# Side-chain substitutions in a nanobody against bacterial thioredoxin

Our target is a bacterial thioredoxin: MATTNLTKENFGSTIEGTDVVLVDFWASWCGPCRRFGPIFEEASGRHDGVVFGKVDTEAEQDLAFALDIQSIPTIMAFRAGVLVFRHSGLLNGAQVDDLVKQVKELDPEKLKEKVREGSAD

Our starting nanobody, numbered sequentially rather than by an antibody scheme, is: EVQLVESGGGLVQAGGSLRLSCAASGFTVGYIAMYWYRQAPGKQRVVVASIGSPGSTDYSNSVKGRFTISRDNAKNTVYLQMNSLKPEDTAVYYCARLSVSGYRLSFHWGQGTQVTVSS

The two are predicted to dock like this:
Amino acid sequence: MATTNLTKENFGSTIEGTDVVLVDFWASWCGPCRRFGPIFEEASGRHDGVVFGKVDTEAEQDLAFALDIQSIPTIMAFRAGVLVFRHSGLLNGAQVDDLVKQVKELDPEKLKEKVREGSAD
Amino acid sequence: EVQLVESGGGLVQAGGSLRLSCAASGFTVGYIAMYWYRQAPGKQRVVVASIGSPGSTDYSNSVKGRFTISRDNAKNTVYLQMNSLKPEDTAVYYCARLSVSGYRLSFHWGQGTQVTVSS
């Protein structure tokens, strides 16, 4: 089990330096976050090569504001430095596993082309 | 609500310079990738410059060495400094950020600012 604390200082380099990153935005006062934390931690032990990052939104208020975090928990996933998934609310362990699978299946070159063209769906 | 407002466009002679500004509200530009796109008459909108979360920049080959993207976090504003302008740079320039909901990617666009480069 290996989650990483992310801050404004290492967030960018972690996202850009890793093929697949999942991020859990949380706070200690948040009941649902306390339920998701163990699920996220356990998932980190099942997925080698994926960074499971945690952002404490109370400690990192500027980062959370910049990423438009309006509710917690919020889960984000990045593929090759590009944000490809965002969800506010709980996920169960199977949903986290499926998220990792779907993110790994994204072709980084097609994703880069989508961004270059400003095309979306 | 996320808003992006471009300004600084206008008419300029070839070889001249302009600085475009993109004032952002509803989020902070310093922690998210920001982009400048342009759309020439009859053409598809394409990226010309990007600035990433740690400040890394990238440029299309057509503008590399002439355009510089930057940001001022205190003013929540992204800039595009355009030097050595050519008639081929004539376009509407758009500031943009990526937005994601579930697995769906979309872009928030500004209204655009017209840049016209005369020979």

Every structure and binding effect here is a prediction from modelled interfaces, and none is measured.

## CDR3 and the target's strand and tail

We begin with Gly102Ile, in the binder's CDR3. The glycine makes a backbone-to-backbone hydrogen bond with Arg86, on a strand of the target. The Gly102Ile variant is predicted to bind much less strongly than the starting design, our baseline, and it has no reliable docked position. A branched side chain may crowd the strand or disfavor a backbone shape that glycine allows.

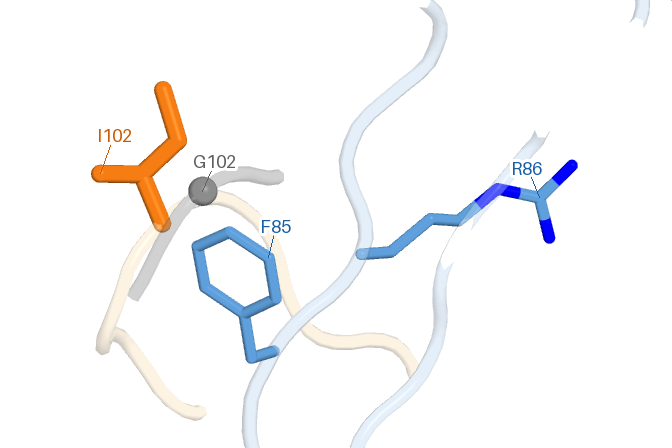
Gly102Ile beside target Phe85 and Arg86, with the old residue gray, the new one orange and the target's residues blue. Throughout, dashed lines are the polar contacts of just the one model drawn; only those that persist from model to model count as bonds in the text.

Our next candidate, Arg97Asn, replaces a CDR3 arginine that has no consistent partner on the target. It leaves the nanobody an about equally good predicted binder, so we keep the baseline. The asparagine finds no partner either, and some CDR1 and CDR2 packing shifts. The positive charge seems to contribute little.

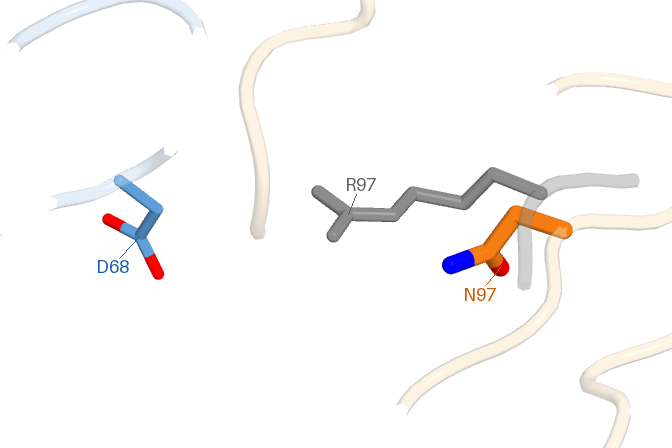
Arg97Asn, shown with target Asp68.

Now take Leu105Val. This CDR3 leucine rests against target Val84, and its backbone hydrogen-bonds to that of Asp121, at the end of the target's tail. The substitution roughly spares predicted affinity, and the baseline stands. Valine keeps the hydrogen bond but loses Val84, which suggests that this packing is dispensable.

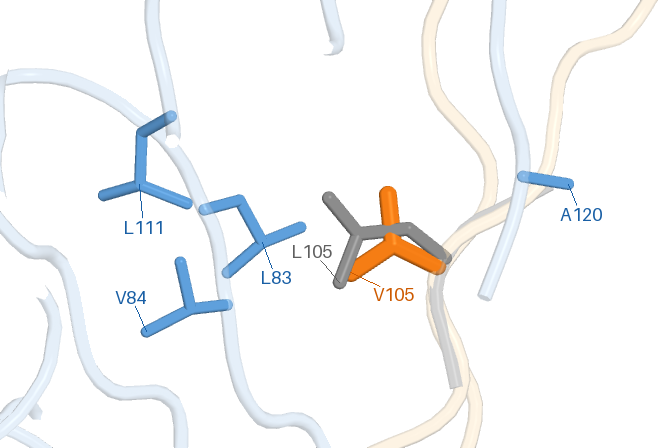
Leu105Val among target Leu83, Val84, Leu111 and Ala120.

Leu105Lys puts a long, charged side chain in place of the same leucine, by target Val84 and Asp121. Compared with the baseline, it produces far looser predicted binding. The nanobody no longer settles into a dependable orientation, plausibly because a charge is costly to bury in nonpolar surroundings.

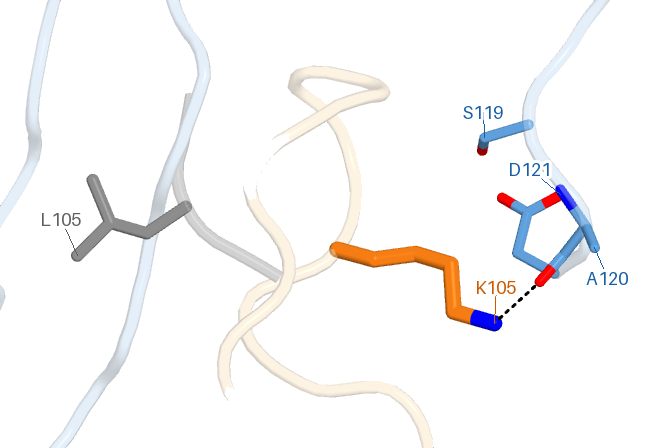
Leu105Lys near target Ser119, Ala120 and Asp121, with the old binder superimposed on the new pose.

Nearby, Tyr103Ser removes a ring that lies against target Phe85, Leu99 and Gln102; the tyrosine also hydrogen-bonds to that glutamine. This variant is expected to bind less strongly. Its placement is too uncertain for us to read contacts, but serine is presumably too short to bridge the target's strand and helix.

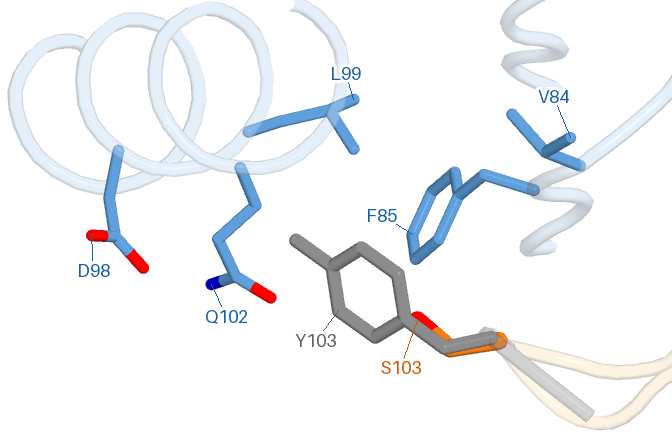
Tyr103Ser facing target Phe85, Leu99 and Gln102.

With Leu105Met, we return to the leucine that meets target Val84 and Asp121. The substitution leaves the nanobody a much stronger predicted binder, and this becomes our baseline. Methionine keeps the backbone bond and trades Val84 for target Lys114. Its flexible, unbranched chain may reach the lysine's hydrocarbon stem without bringing a charge. CDR1 shifts too: binder Tyr31 gains a backbone hydrogen bond with target Ala66, and binder Ile32 meets target Leu67, while some other CDR1 and CDR2 packing disappears.

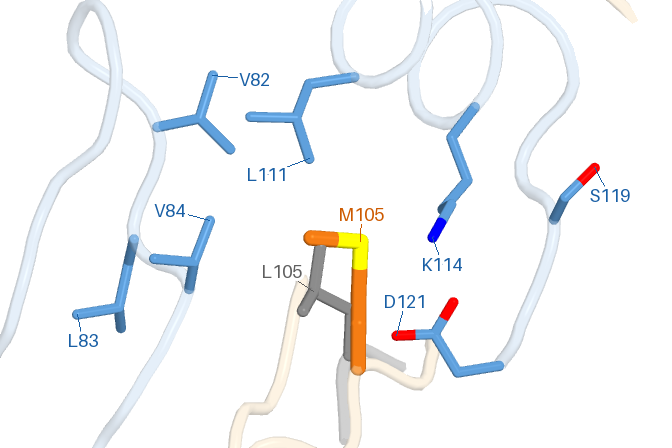
Leu105Met among target residues including Val84, Leu111, Lys114 and Asp121.

The next candidate pairs Tyr103Leu with Met105Leu. The tyrosine engages target Phe85, Leu99 and Gln102, and the methionine engages target Lys114 and Asp121. Together, the substitutions severely compromise predicted affinity, and no trustworthy arrangement emerges. Going back to leucine at 105 already gives up a large gain, so we cannot tell how much Tyr103Leu adds to the loss.

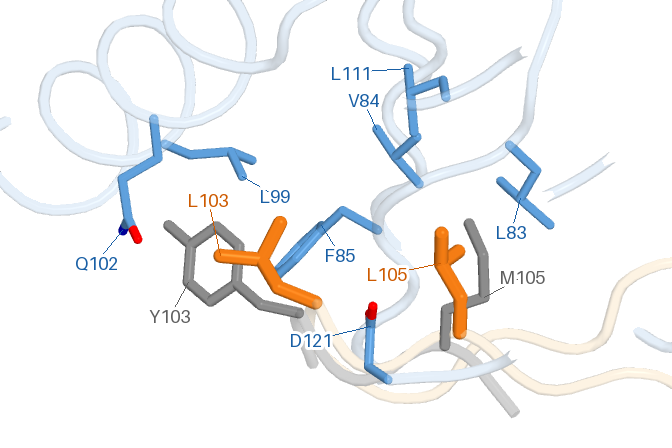
Tyr103Leu and Met105Leu with target Val84, Phe85, Leu99, Gln102 and Asp121.

## CDR1 and CDR3 across the helices and strand

Over in CDR1, Val29Trp enlarges a residue that only grazes target Ala66. Against the baseline, it produces looser predicted binding. Tryptophan also just brushes that alanine, so the extra bulk buys no packing, though the contacts don't explain the loss.

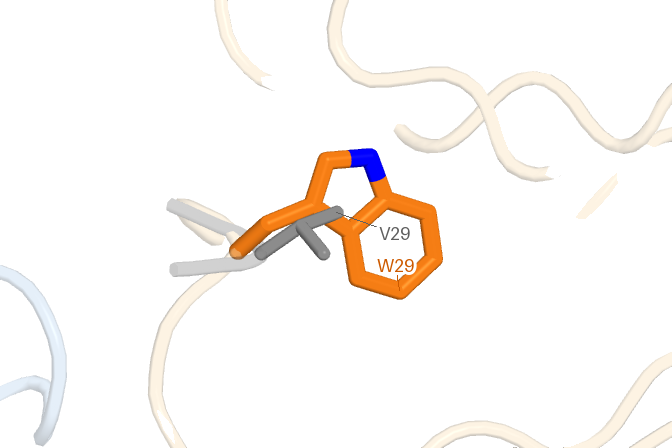
Val29Trp, with no target residue near enough to draw.

Tyr31Phe takes away just a hydroxyl. The tyrosine sits against Leu63 and Ala66 on a target helix and shares a backbone hydrogen bond with the alanine. The variant is predicted to bind less strongly. Phenylalanine keeps that packing and adds target Lys8 and Asp62, but the backbone bond goes, and binder Ile32 leaves target Leu67. The hydroxyl may help seat the loop. Notice that touching more residues need not improve a design.

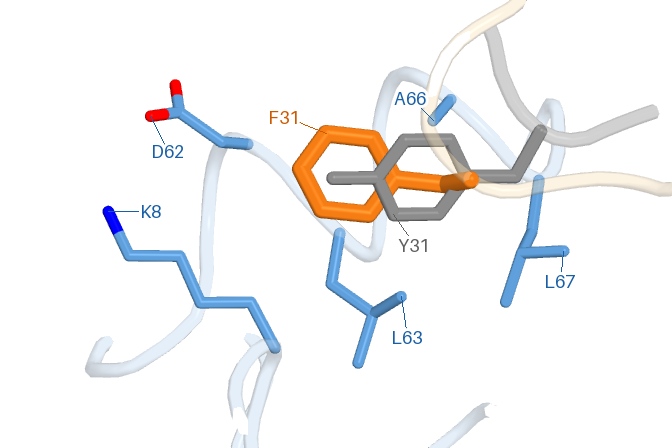
Tyr31Phe beside target Lys8, Asp62, Leu63, Ala66 and Leu67.

Back in CDR3, Tyr103Val puts a small hydrophobic residue where the ring spans target Phe85, Leu99 and Gln102. It leaves us with a much weaker predicted binder. Valine reaches only Phe85, and binder Tyr31 loses its backbone bond as well. Hydrophobicity alone apparently cannot replace tyrosine's reach and hydrogen bonding.

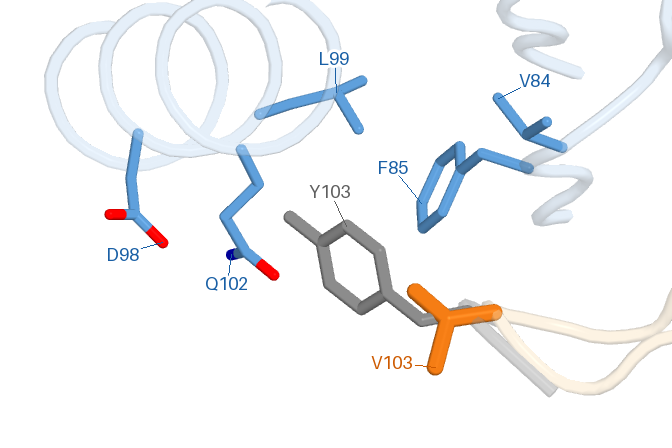
Tyr103Val opposite target Phe85, Leu99 and Gln102.

What about Leu98Phe, at a CDR3 leucine that lightly touches target Leu83? This substitution sharply compromises predicted affinity. The ring finds target Val82, but binder Thr28 loses target Phe65, and binder Tyr31 loses its bond to target Ala66. Accommodating a new side chain here may unsettle CDR1.

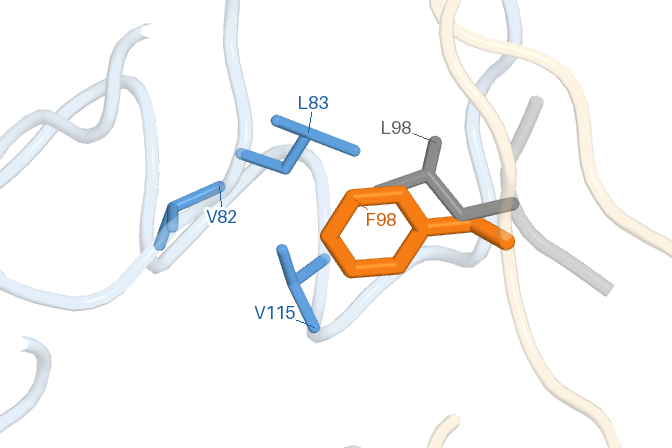
Leu98Phe near target Val82, Leu83 and Val115.

Now we combine Val100Asp and Phe107Asn in CDR3. The valine lies along the target strand from Leu83 to Arg86, while the phenylalanine covers target Gly118 and Ser119. Relative to the baseline, the pair produces far looser predicted binding, with no well-defined complex. Making these nonpolar contacts polar likely sacrifices packing and raises the cost of shedding water, but we cannot separate the effects of the two substitutions.

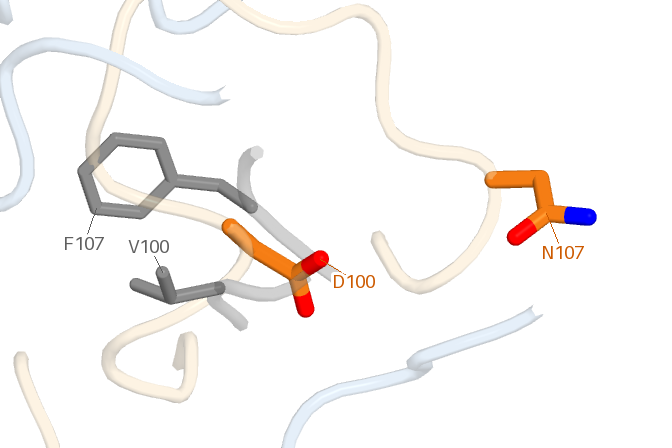
Val100Asp and Phe107Asn, with the old binder overlaid on the new pose and no target residue within drawing range.

Tyr35Glu changes a CDR1 ring that leans on Val115, in the target helix just before the tail. The variant is expected to bind much less strongly, and its position on the target becomes uncertain. A carboxylate is presumably a poor partner for the valine's nonpolar surface.

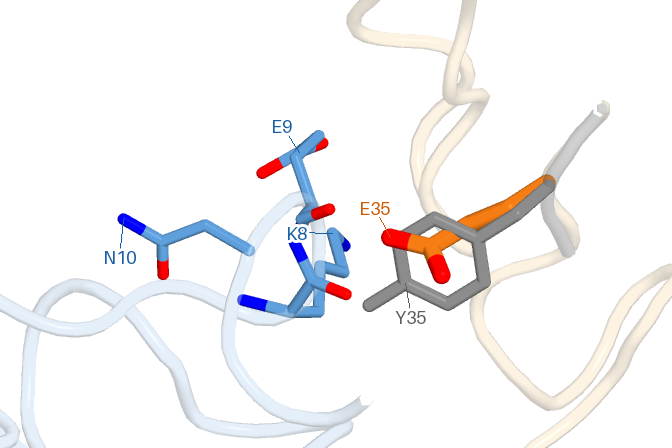
Tyr35Glu near target Lys8, Glu9 and Asn10, with the old binder superimposed on the new pose.

Tyr35Asp tries a shorter acid at that same contact with target Val115. It leaves the nanobody a much weaker predicted binder, again without a reliable placement. Both acids remove the ring and add a charge, so either change could be responsible.

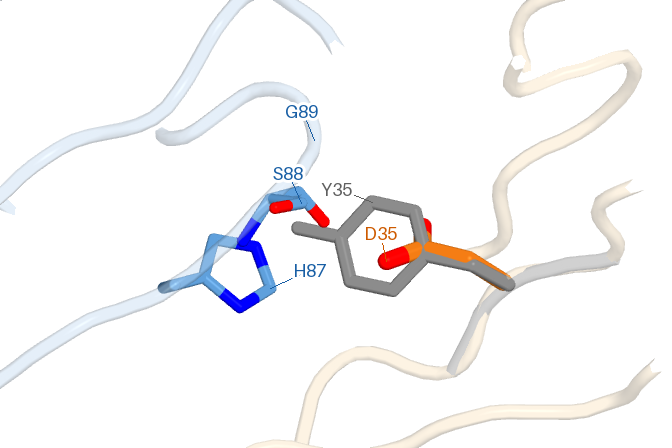
Tyr35Asp near target His87, Ser88 and Gly89, with the old binder overlaid on the new pose.

Next come Gly30Leu and Leu98Met together. The CDR1 glycine skims target Ala66, and the CDR3 leucine skims target Leu83. The pair compromises predicted affinity. Methionine now sits more firmly on Leu83, while the new leucine's contact stays marginal. Meanwhile, binder Tyr31 loses its backbone bond and binder Ile32 loses target Leu67. Disturbing CDR1 may outweigh the new packing, and either substitution could be the cause.

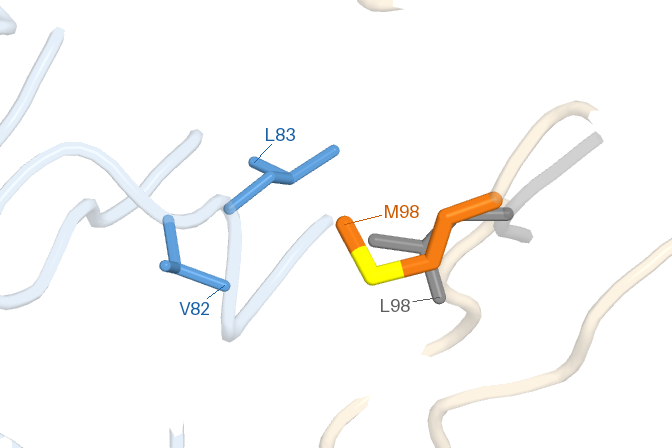
Leu98Met beside target Val82 and Leu83.

## Loop contacts at the target's first helix and tail

Consider Gly26Ala in CDR1 with Pro54Ser in CDR2. In our baseline, which still carries only Leu105Met, neither residue makes a lasting contact. By comparison, this candidate produces tighter predicted binding, and we carry both substitutions forward. Alanine just brushes target Phe65. Serine rests on target Gly12 and hydrogen-bonds to target Glu16 through both backbone and side chain. Binder Tyr31 also exchanges its backbone bond for packing against target Lys8 and Asp62. Serine offers a backbone NH and a hydroxyl that proline lacks, which is a plausible explanation, although neither substitution is tested alone.

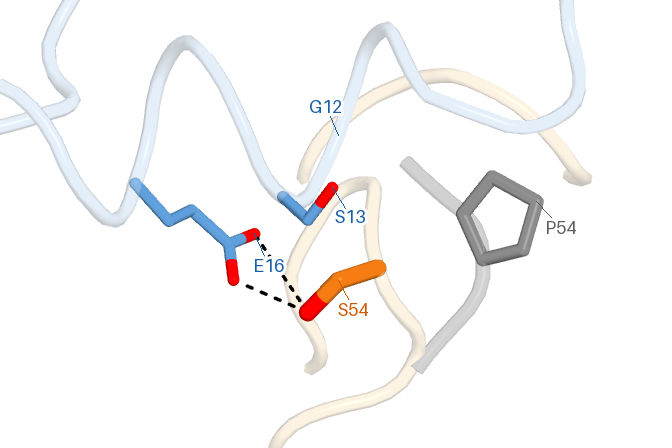
Pro54Ser alongside target Gly12, Ser13 and Glu16.

Ser106Gly removes a CDR3 side chain at a position that scarcely meets target Ala120. The variant is predicted to bind more strongly, and it becomes the baseline. Glycine's own contact remains faint, but its neighbors gain: binder Met105 reaches target Val115, and binder Phe107 reaches target Ala120. Binder Ile32 and Leu98 give up some packing. A more pliable backbone may let CDR3 fit the tail more closely.

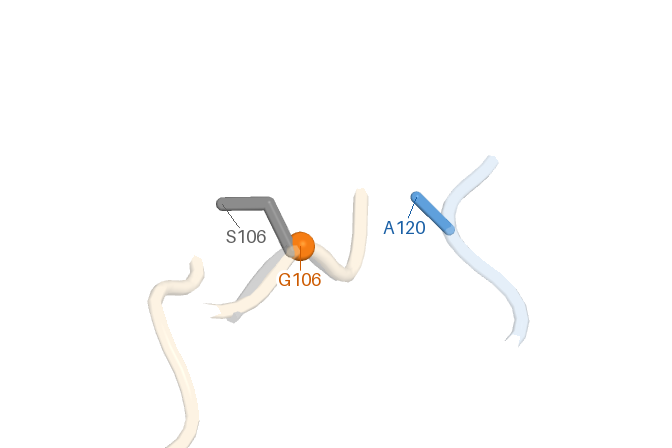
Ser106Gly next to target Ala120.

Now we pair Tyr31Phe with Phe107Leu. The tyrosine touches target Lys8, Asp62, Leu63 and Ala66, and the phenylalanine lies across target Gly118, Ser119 and Ala120. The combination greatly compromises predicted affinity. The new phenylalanine loses Asp62, the leucine retains only Gly118, and binder Met105 moves from target Val115 to Val84, losing a hydrogen bond to target Asp121. Tyr31Phe alone is unfavorable on an earlier baseline, and reduced coverage of the tail may add to that cost.

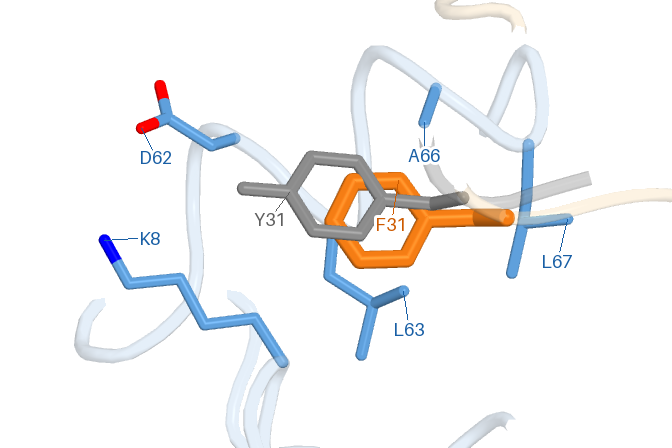
Tyr31Phe among target Lys8, Asp62, Leu63, Ala66 and Leu67.

Ser54Lys replaces the CDR2 serine that touches target Gly12 and hydrogen-bonds to target Glu16. The substitution heavily compromises predicted affinity. Lysine lies against target Gly12 and Ser13 and keeps the backbone bond, but the side-chain bond is gone, and no salt bridge replaces it. Binder Met105 also loses target Val115. A short, well-placed hydroxyl seems to suit this glutamate better than an opposite charge on a long chain.

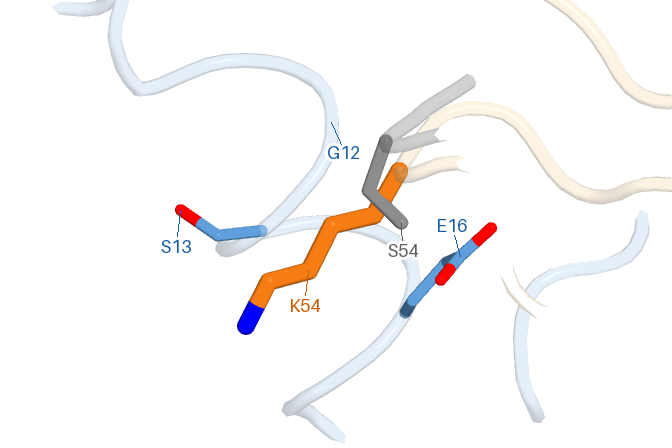
Ser54Lys alongside target Gly12, Ser13 and Glu16.

## The interface as a whole

Our best-ranked design carries Gly26Ala, Pro54Ser, Leu105Met and Ser106Gly, and is predicted to bind much more strongly than the start. Its sequence is: EVQLVESGGGLVQAGGSLRLSCAASAFTVGYIAMYWYRQAPGKQRVVVASIGSSGSTDYSNSVKGRFTISRDNAKNTVYLQMNSLKPEDTAVYYCARLSVSGYRMGFHWGQGTQVTVSS

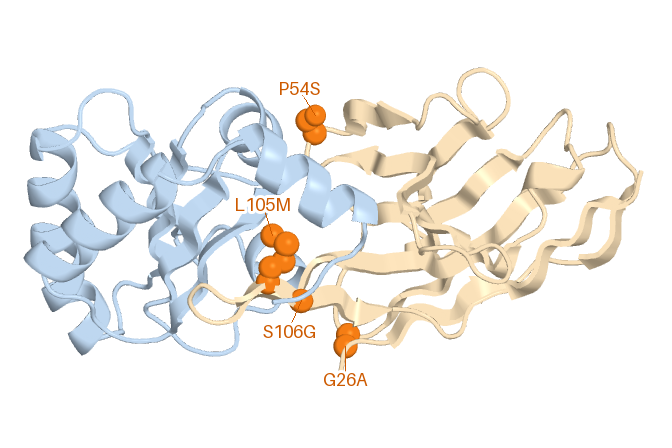
The final complex, with the target pale blue, the binder pale orange and side chains that differ from the start as orange spheres.

So what does this thioredoxin want from a binder? Along its strand, the predictions favor the binder's nonpolar Val100, a compact Gly102 for backbone pairing, and Tyr103 reaching across to the neighboring helix. At its last helix and tail, they favor a flexible, uncharged Met105 beside Gly106, with aromatic rings at binder positions 35 and 107. The binder's framework residues Tyr37, Val47 and Trp109 also contact this region, though no candidate varies them.

On the other helices, the predictions favor tyrosine over phenylalanine at binder position 31. They also favor a small hydrogen-bond donor at 54, tested together with Ala26; that donor joins binder Ser53 and Ser56 around target Glu16.

They argue against charged residues at binder positions 35, 54 and 105, against making 100 and 107 polar together, against shrinking Tyr103, and against added bulk at 29, 98 or 102. Throughout, a new contact seems worth having only if the neighboring loops stay well seated.